Shaping a minibinder to the surface of YedF

The binder covers a patch of the bacterial selenium metabolism protein YedF formed by a short loop and two helical stretches, where nonpolar side chains lie alongside polar and charged ones. It is an 86-residue minibinder that presents mainly its second helix and third strand to this surface. All structures and binding outcomes described here are computational predictions, not measurements.

Target sequence: MNNVVDARGLSCPLPVLKAKEAIEKGDEKIEVLVDNNTALENVTRLAKSKGFAVVHQKSVEGDWQIFISREKS

Starting binder sequence: GPSYSIFDDERTLSELRRRLRRRVPDHDFTVTARGGILYVRVAGREYKVAAAARVENSRVSREKIIEVMAEILAEAIKEIVREAEQ

Computed backbone of the complex, before any changes:
Amino acid sequence: MNNVVDARGLSCPLPVLKAKEAIEKGDEKIEVLVDNNTALENVTRLAKSKGFAVVHQKSVEGDWQIFISREKS
Amino acid sequence: GPSYSIFDDERTLSELRRRLRRRVPDHDFTVTARGGILYVRVAGREYKVAAAARVENSRVSREKIIEVMAEILAEAIKEIVREAEQ
């Protein structure tokens, strides 16, 4: 079961904070939903700074899906 | 109407500056806030980020918001300096 963090409609830095809390919980795979490019950039930046791999894709509704996974050692 | 941010408040902005200084002590930068936008100047470049706290009720503490914003900006500053050195 993927851990899905819905951060659409939230102002910076709230999407990043929600993603950070999921990472700090110890989740190894996280999906974050955002609705603007600034949130996409900053969630990606934070996750990468913590050693996670990040890929993204646009949903059929036009929002961003951000897939965050812990990099293998 | 226009958006606004907790960072438009000078005490909050000063606290952000202090936390950011601790995270990136080796770089000269400035941070200002106007109209819900943070302006970071470093290495002859300007980075802008919309940091508007809209009229939504957030249950997240002010301290957590300041901390995560400092994390975001510190990483952005490092990227800007790295790119400027190329």
């Amino acid at each position: 079961m993927n851990n899905v963090v819905d951060a659409r409609g939230l102002s910076c830095p709230l999407p990043v904070l929600k993603a950070k809390e999921a990472i700090e919980k110890g989740d190894e795979k996280i999906e974050v939903l955002v609705d603007n490019n600034t949130a996409l950039e900053n969630v990606t930046r934070l996750a990468k700074s913590k050693g996670f791999a990040v890929v993204h894709q646009k949903s059929v509704e036009g929002d961003w899906q951000i897939f965050i996974s812990r990099e293998k050692s | 109407g226009p958006s606004y941010s907790i960072f438009d408040d000078e005490r909050t902005l000063s606290e952000l500056r202090r936390r950011l200084r601790r995270r990136v002590p080796d770089h000269d930068f400035t941070v200002t806030a106007r109209g819900g936008i943070l302006y970071v100047r470093v290495a002859g470049r300007e980075y802008k980020v919309a940091a508007a706290a809209r009229v939504e009720n957030s249950r997240v503490s002010r301290e957590k918001i300041i901390e995560v914003m400092a994390e975001i900006l510190a990483e952005a500053i490092k990227e800007i300096v790295r790119e400027a050195e190329q």

Each round makes one mutation in the running best, initially the starting binder, and compares the result with it. A mutation is carried forward only if it improves the prediction.

Round 1 changes V to E at position 49, in the third strand, where valine rests against target C12. The variant is predicted to bind more weakly. Glutamate still meets C12 and adds a hydrogen bond to target N42, but this probably does not repay the cost of drawing a charged group out of water and into the interface.

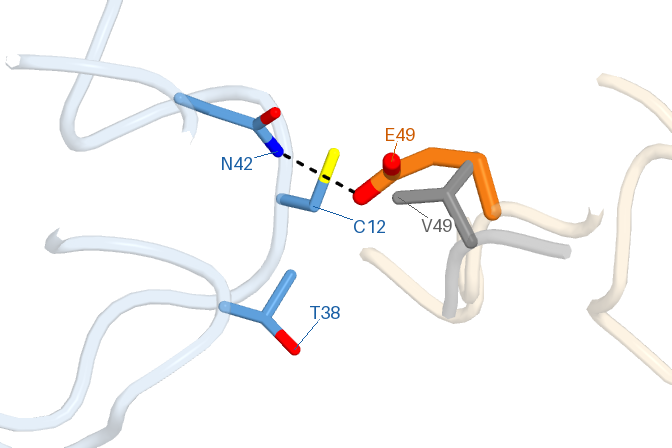
V to E at binder position 49, with the old side chain in gray, the new one in orange and target C12, T38 and N42 in blue. Dashes in these pictures mark polar contacts in a single prediction; the text goes by what most predictions agree on, which may be fewer bonds.

Round 2 changes E to A at position 85, a site in the second helix with no lasting target contact. The mutation is predicted to be harmless, though it brings no gain. Alanine also stays clear of the target, which may explain the indifference, and a salt bridge from binder E67 to target K20 disappears at no evident cost.

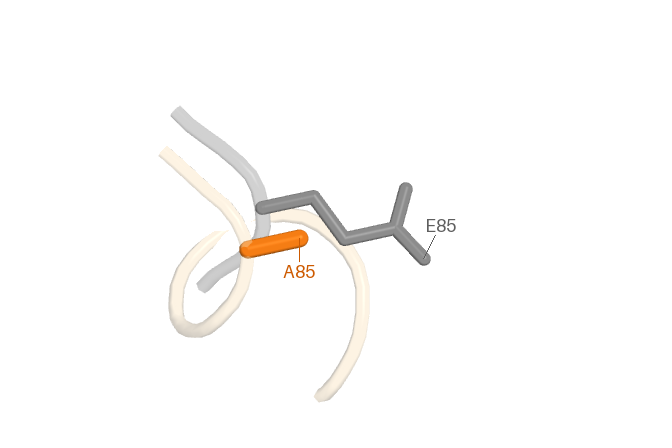
E to A at binder position 85, with no target residue near enough to show.

In round 3 the mutation is A to E at position 52, a loop residue that only grazes target S11 and C12. The modelled interface is about as good as before. Binder E52 and A53 both gain backbone hydrogen bonds to the backbone of C12. Such bonds need no particular side chain, and the glutamate itself seems to add little.

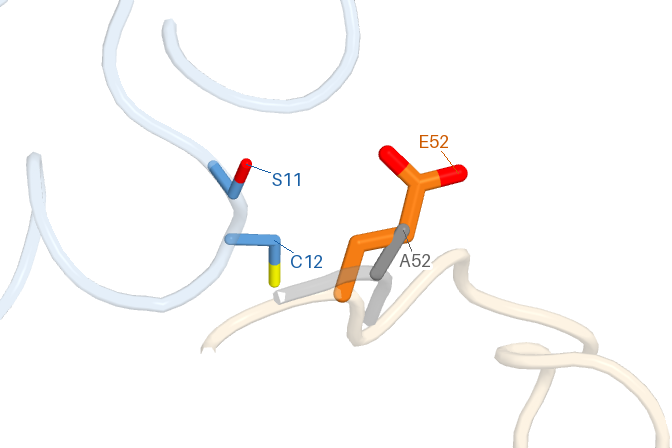
A to E at binder position 52, beside target S11 and C12.

Round 4 tries E to R at position 56, a loop site without a consistent partner on the target. Predicted binding is essentially unchanged. Arginine finds no steady partner either, suggesting that the sign of this charge matters little in the starting design.

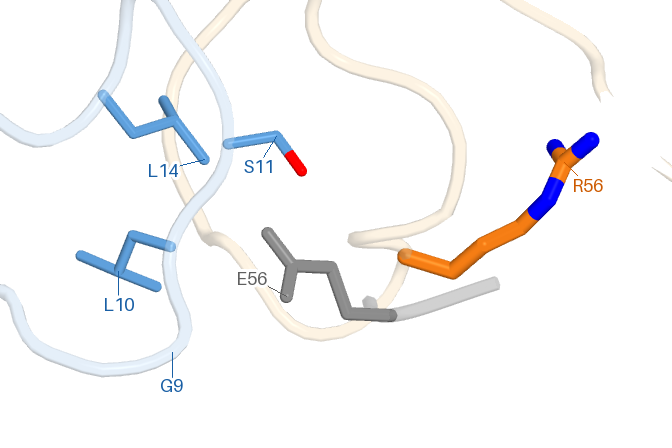
E to R at binder position 56, near target G9, L10, S11 and L14.

Round 5 changes K to E at position 64, in the second helix, where lysine lies against target L17 and forms a salt bridge with target E21. The variant is predicted to bind about as tightly as the running best. Glutamate keeps the L17 contact while placing a like charge near E21. Water may screen this pair enough that neither attraction nor repulsion counts for much.

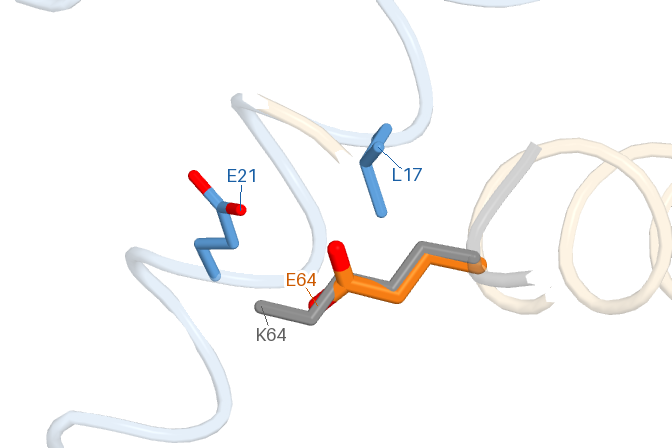
K to E at binder position 64, with target L17 and E21.

Round 6 changes E to D at position 71. This helical glutamate touches target K20 and L46 and forms salt bridges with target K20 and K50. The modelled interface deteriorates. Aspartate retains the K20 bridge and the L46 contact, but loses the K50 bridge and the close fit against K20. Being one methylene shorter, it probably cannot place its charge and pack well at the same time.

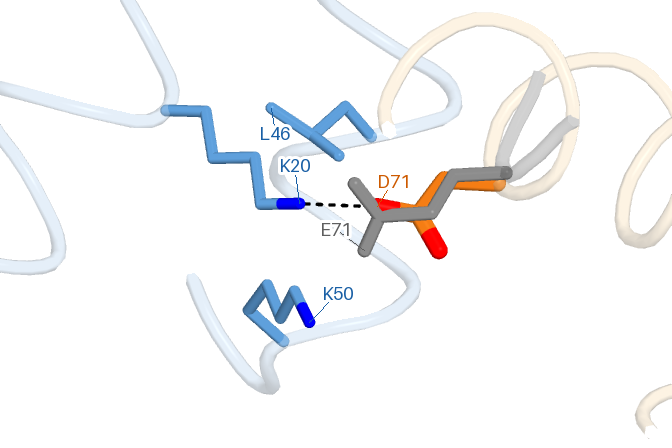
E to D at binder position 71, with target K20, L46 and K50.

One helical turn along, round 7 changes E to S at position 75, where glutamate lies across target R45 and S49. This is predicted to be harmful. Serine reaches only R45, and binder E79 loses its close fit against that arginine. The small side chain likely leaves too much of the target helix uncovered.

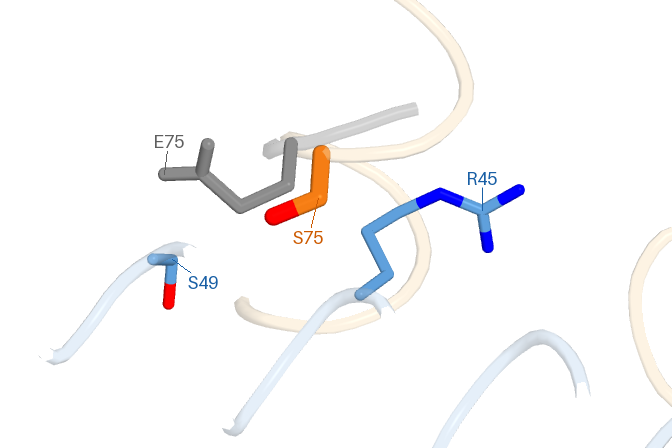
E to S at binder position 75, facing target R45 and S49.

Round 8 changes A to W at position 76, where the helical alanine makes only glancing contact with target R45. The variant is predicted to bind far more weakly. Tryptophan does lie against R45, but binder E79 no longer nestles there and binder I65 loses target L14. The large ring plausibly disturbs how the whole helix sits.

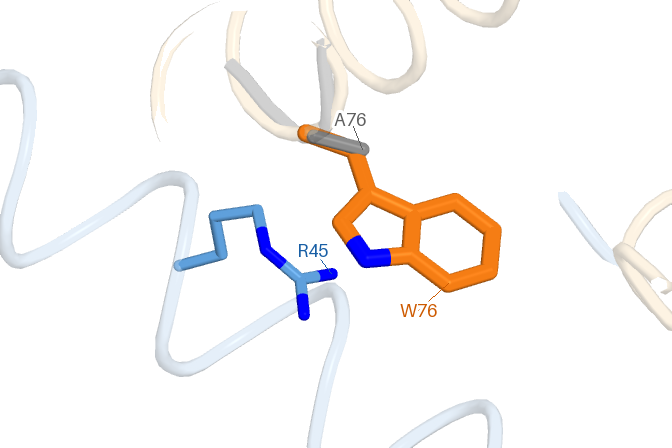
A to W at binder position 76, next to target R45.

Round 9 tries E to Y at position 75, again replacing the glutamate that spans target R45 and S49. The modelled interface deteriorates. Tyrosine keeps both contacts and adds target K48. Other contacts appear too, but binder I65 loses target L14 and binder M69 loses target C12. Taken with serine, this suggests that glutamate's intermediate size, and perhaps its charge near R45, matter more than added contact area.

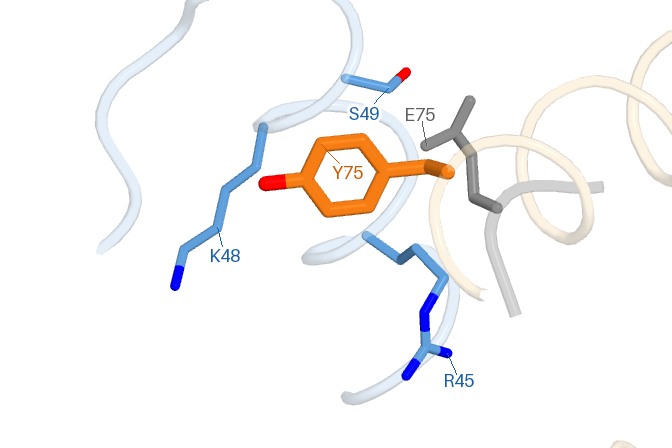
E to Y at binder position 75, with target R45, K48 and S49.

Round 10 changes V to W at position 68, where the helical valine sits among target P13, V16 and L17. The mutation is predicted to be very harmful. The binder can no longer be placed reliably on the target, so no new contacts can be assigned. Most likely this nonpolar hollow is too small for tryptophan.

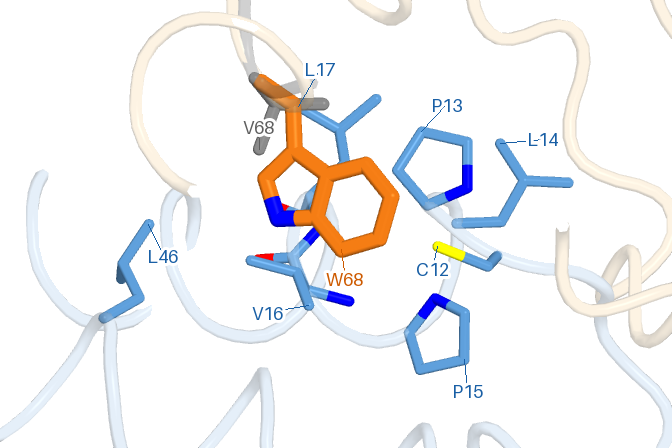
V to W at binder position 68, with the variant overlaid on the earlier pose near target P13, V16, L17 and their neighbors.

Round 11 changes A to I at position 51, a loop residue that just brushes target C12. The variant is predicted to bind more tightly and replaces the starting design as the running best. Isoleucine settles against C12, and binder I72 gains target L46, although some helix contacts lapse, including binder V68 with target P13. The larger nonpolar side chain probably fills space beside the cysteine that alanine leaves open.

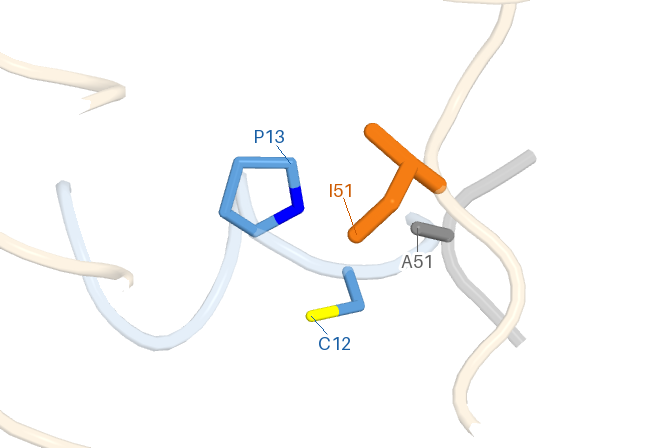
A to I at binder position 51, beside target C12 and P13.

Round 12 changes A to R at position 76, where alanine now rests against target R45. The result is predicted to bind more weakly. Arginine keeps that contact but brings positive charges together. Binder Y47 loses hydrogen bonds to target N42 and R45, and binder V49 loses target C12. Repulsion may contribute, though the tryptophan result suggests that bulk is itself unwelcome here.

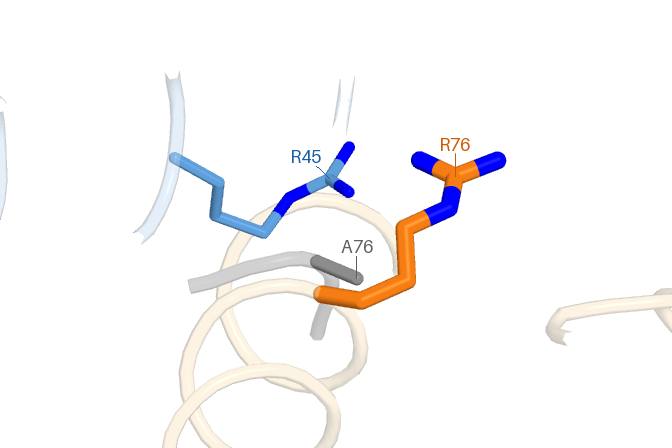
A to R at binder position 76, next to target R45.

In round 13 the mutation is V to L at position 24, in a loop position that does not engage the target. It is predicted to be harmless but no help, and is not kept. Leucine leaves the contacts as they are, presumably because it lies too far from the interface.

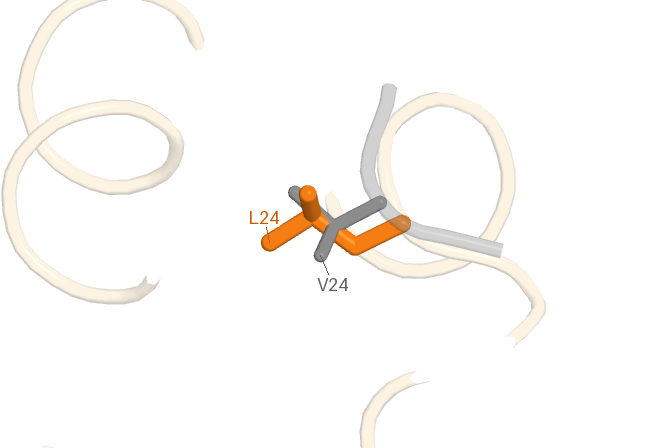
V to L at binder position 24, with no target residue within range of the view.

Round 14 changes E to Q at position 71, whose glutamate touches target K20 and L46 and pairs with the charges of target K20 and K50. The modelled interface deteriorates sharply. Glutamine forms neither salt bridge and only skims these residues, while binder Y47 and A76 lose contacts with target R45. Since glutamine is nearly the size of glutamate, the missing negative charge is the likely cause, consistent with the milder penalty for aspartate.

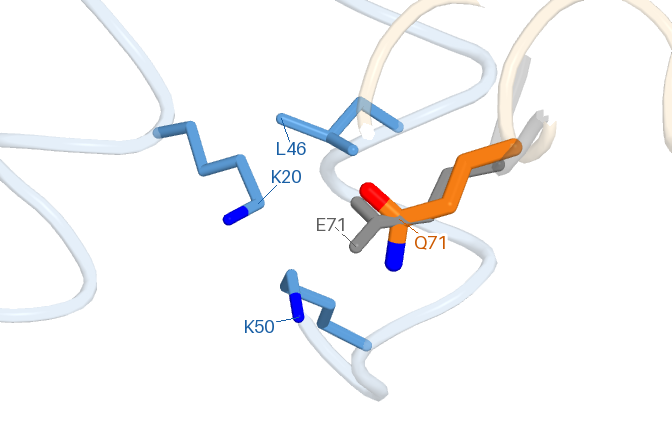
E to Q at binder position 71, with target K20, L46 and K50.

Round 15 changes N to A at position 57, a loop residue with no persistent target contact. The mutation is predicted to be helpful and joins I51 in the running best. Alanine makes no steady contact either, so direct interactions do not explain the gain. Elsewhere, binder A52 meets target L14, binder E56 hydrogen bonds to target S11 and binder K64 pairs with target E21, while binder E71 and I72 lose target K50 and L46, respectively. The loop may be settling into a better-fitting shape.

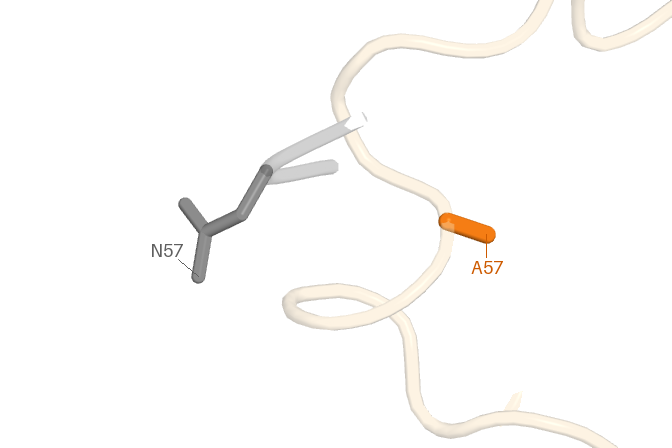
N to A at binder position 57, with the old binder overlaid on the new pose and no target residue close enough to show.

Round 16 tries V to T at position 68, where valine contacts target P13, V16 and L17. The variant is predicted to bind much more weakly. Threonine keeps V16 and L17 but loses P13, and the hydrogen bond from binder E56 to target S11 goes too. Its shape resembles valine's, so the likely cost is a hydroxyl group buried among nonpolar side chains. Together with tryptophan, it points to a site selective for both size and polarity.

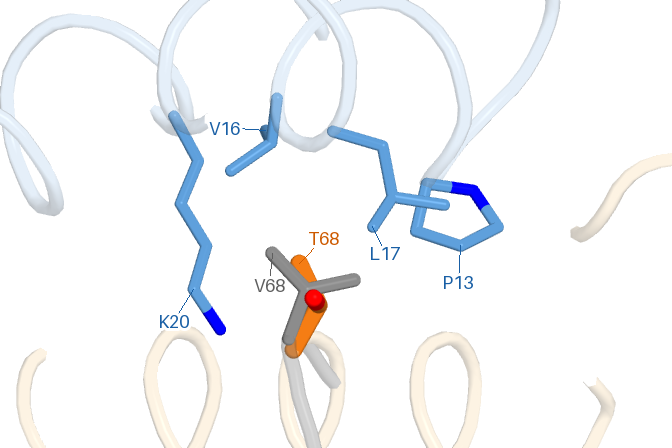
V to T at binder position 68, with target P13, V16, L17 and K20.

Round 17 changes M to F at position 69, where the helical methionine lies against target C12 and P13. This is predicted to be strongly harmful. Phenylalanine touches the same residues, but the binder shifts, and its Y47, V49 and A52 lose contacts with target N42, C12 and S11, respectively. A rigid ring apparently cannot adapt to the space as flexible methionine does.

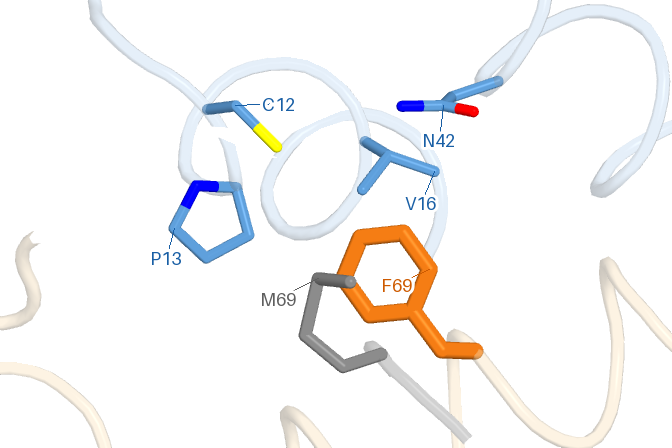
M to F at binder position 69, with target C12, P13, V16 and N42.

The best design overall is that of round 15, carrying A to I at position 51 and N to A at position 57. It is predicted to bind far more tightly than the starting design, and its interface is modelled with confidence.

Final binder sequence: GPSYSIFDDERTLSELRRRLRRRVPDHDFTVTARGGILYVRVAGREYKVAIAARVEASRVSREKIIEVMAEILAEAIKEIVREAEQ

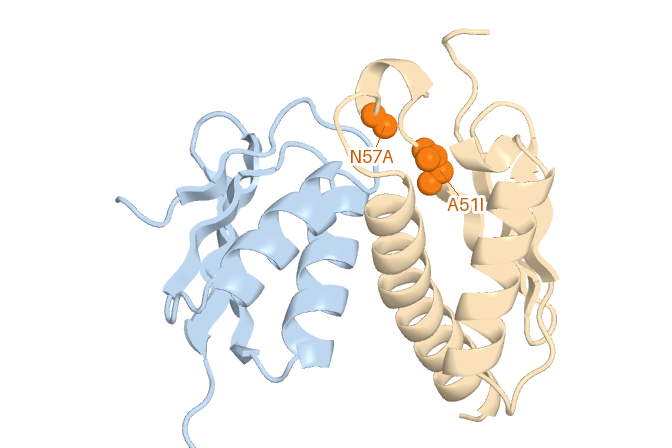
The whole final complex, with the target in pale blue, the binder in pale orange and the side chains that differ from the start as orange spheres.

The predictions favor a closely fitted nonpolar center over target C12, P13, V16 and L17. On the binder this means a compact hydrophobic valine at 68, flexible methionine at 69, and valine at 49 with isoleucine at 51 around the target cysteine. Alanine at binder position 57 is also favored, perhaps because it helps the neighboring loop residues meet target S11 and L14.

Toward the target's basic residues, the predictions favor glutamate at binder position 71, with both the charge and the reach to engage target K20, glutamate at 75 across target R45 and S49, and a small alanine at 76. The substitutions tried at binder positions 24, 52, 56, 64 and 85 make little difference. What the predictions advise against is aromatic bulk at binder positions 68, 69, 75 and 76, polar or charged groups in the nonpolar center, shortening or neutralizing the glutamates at 71 and 75, and a long positive side chain opposite target R45.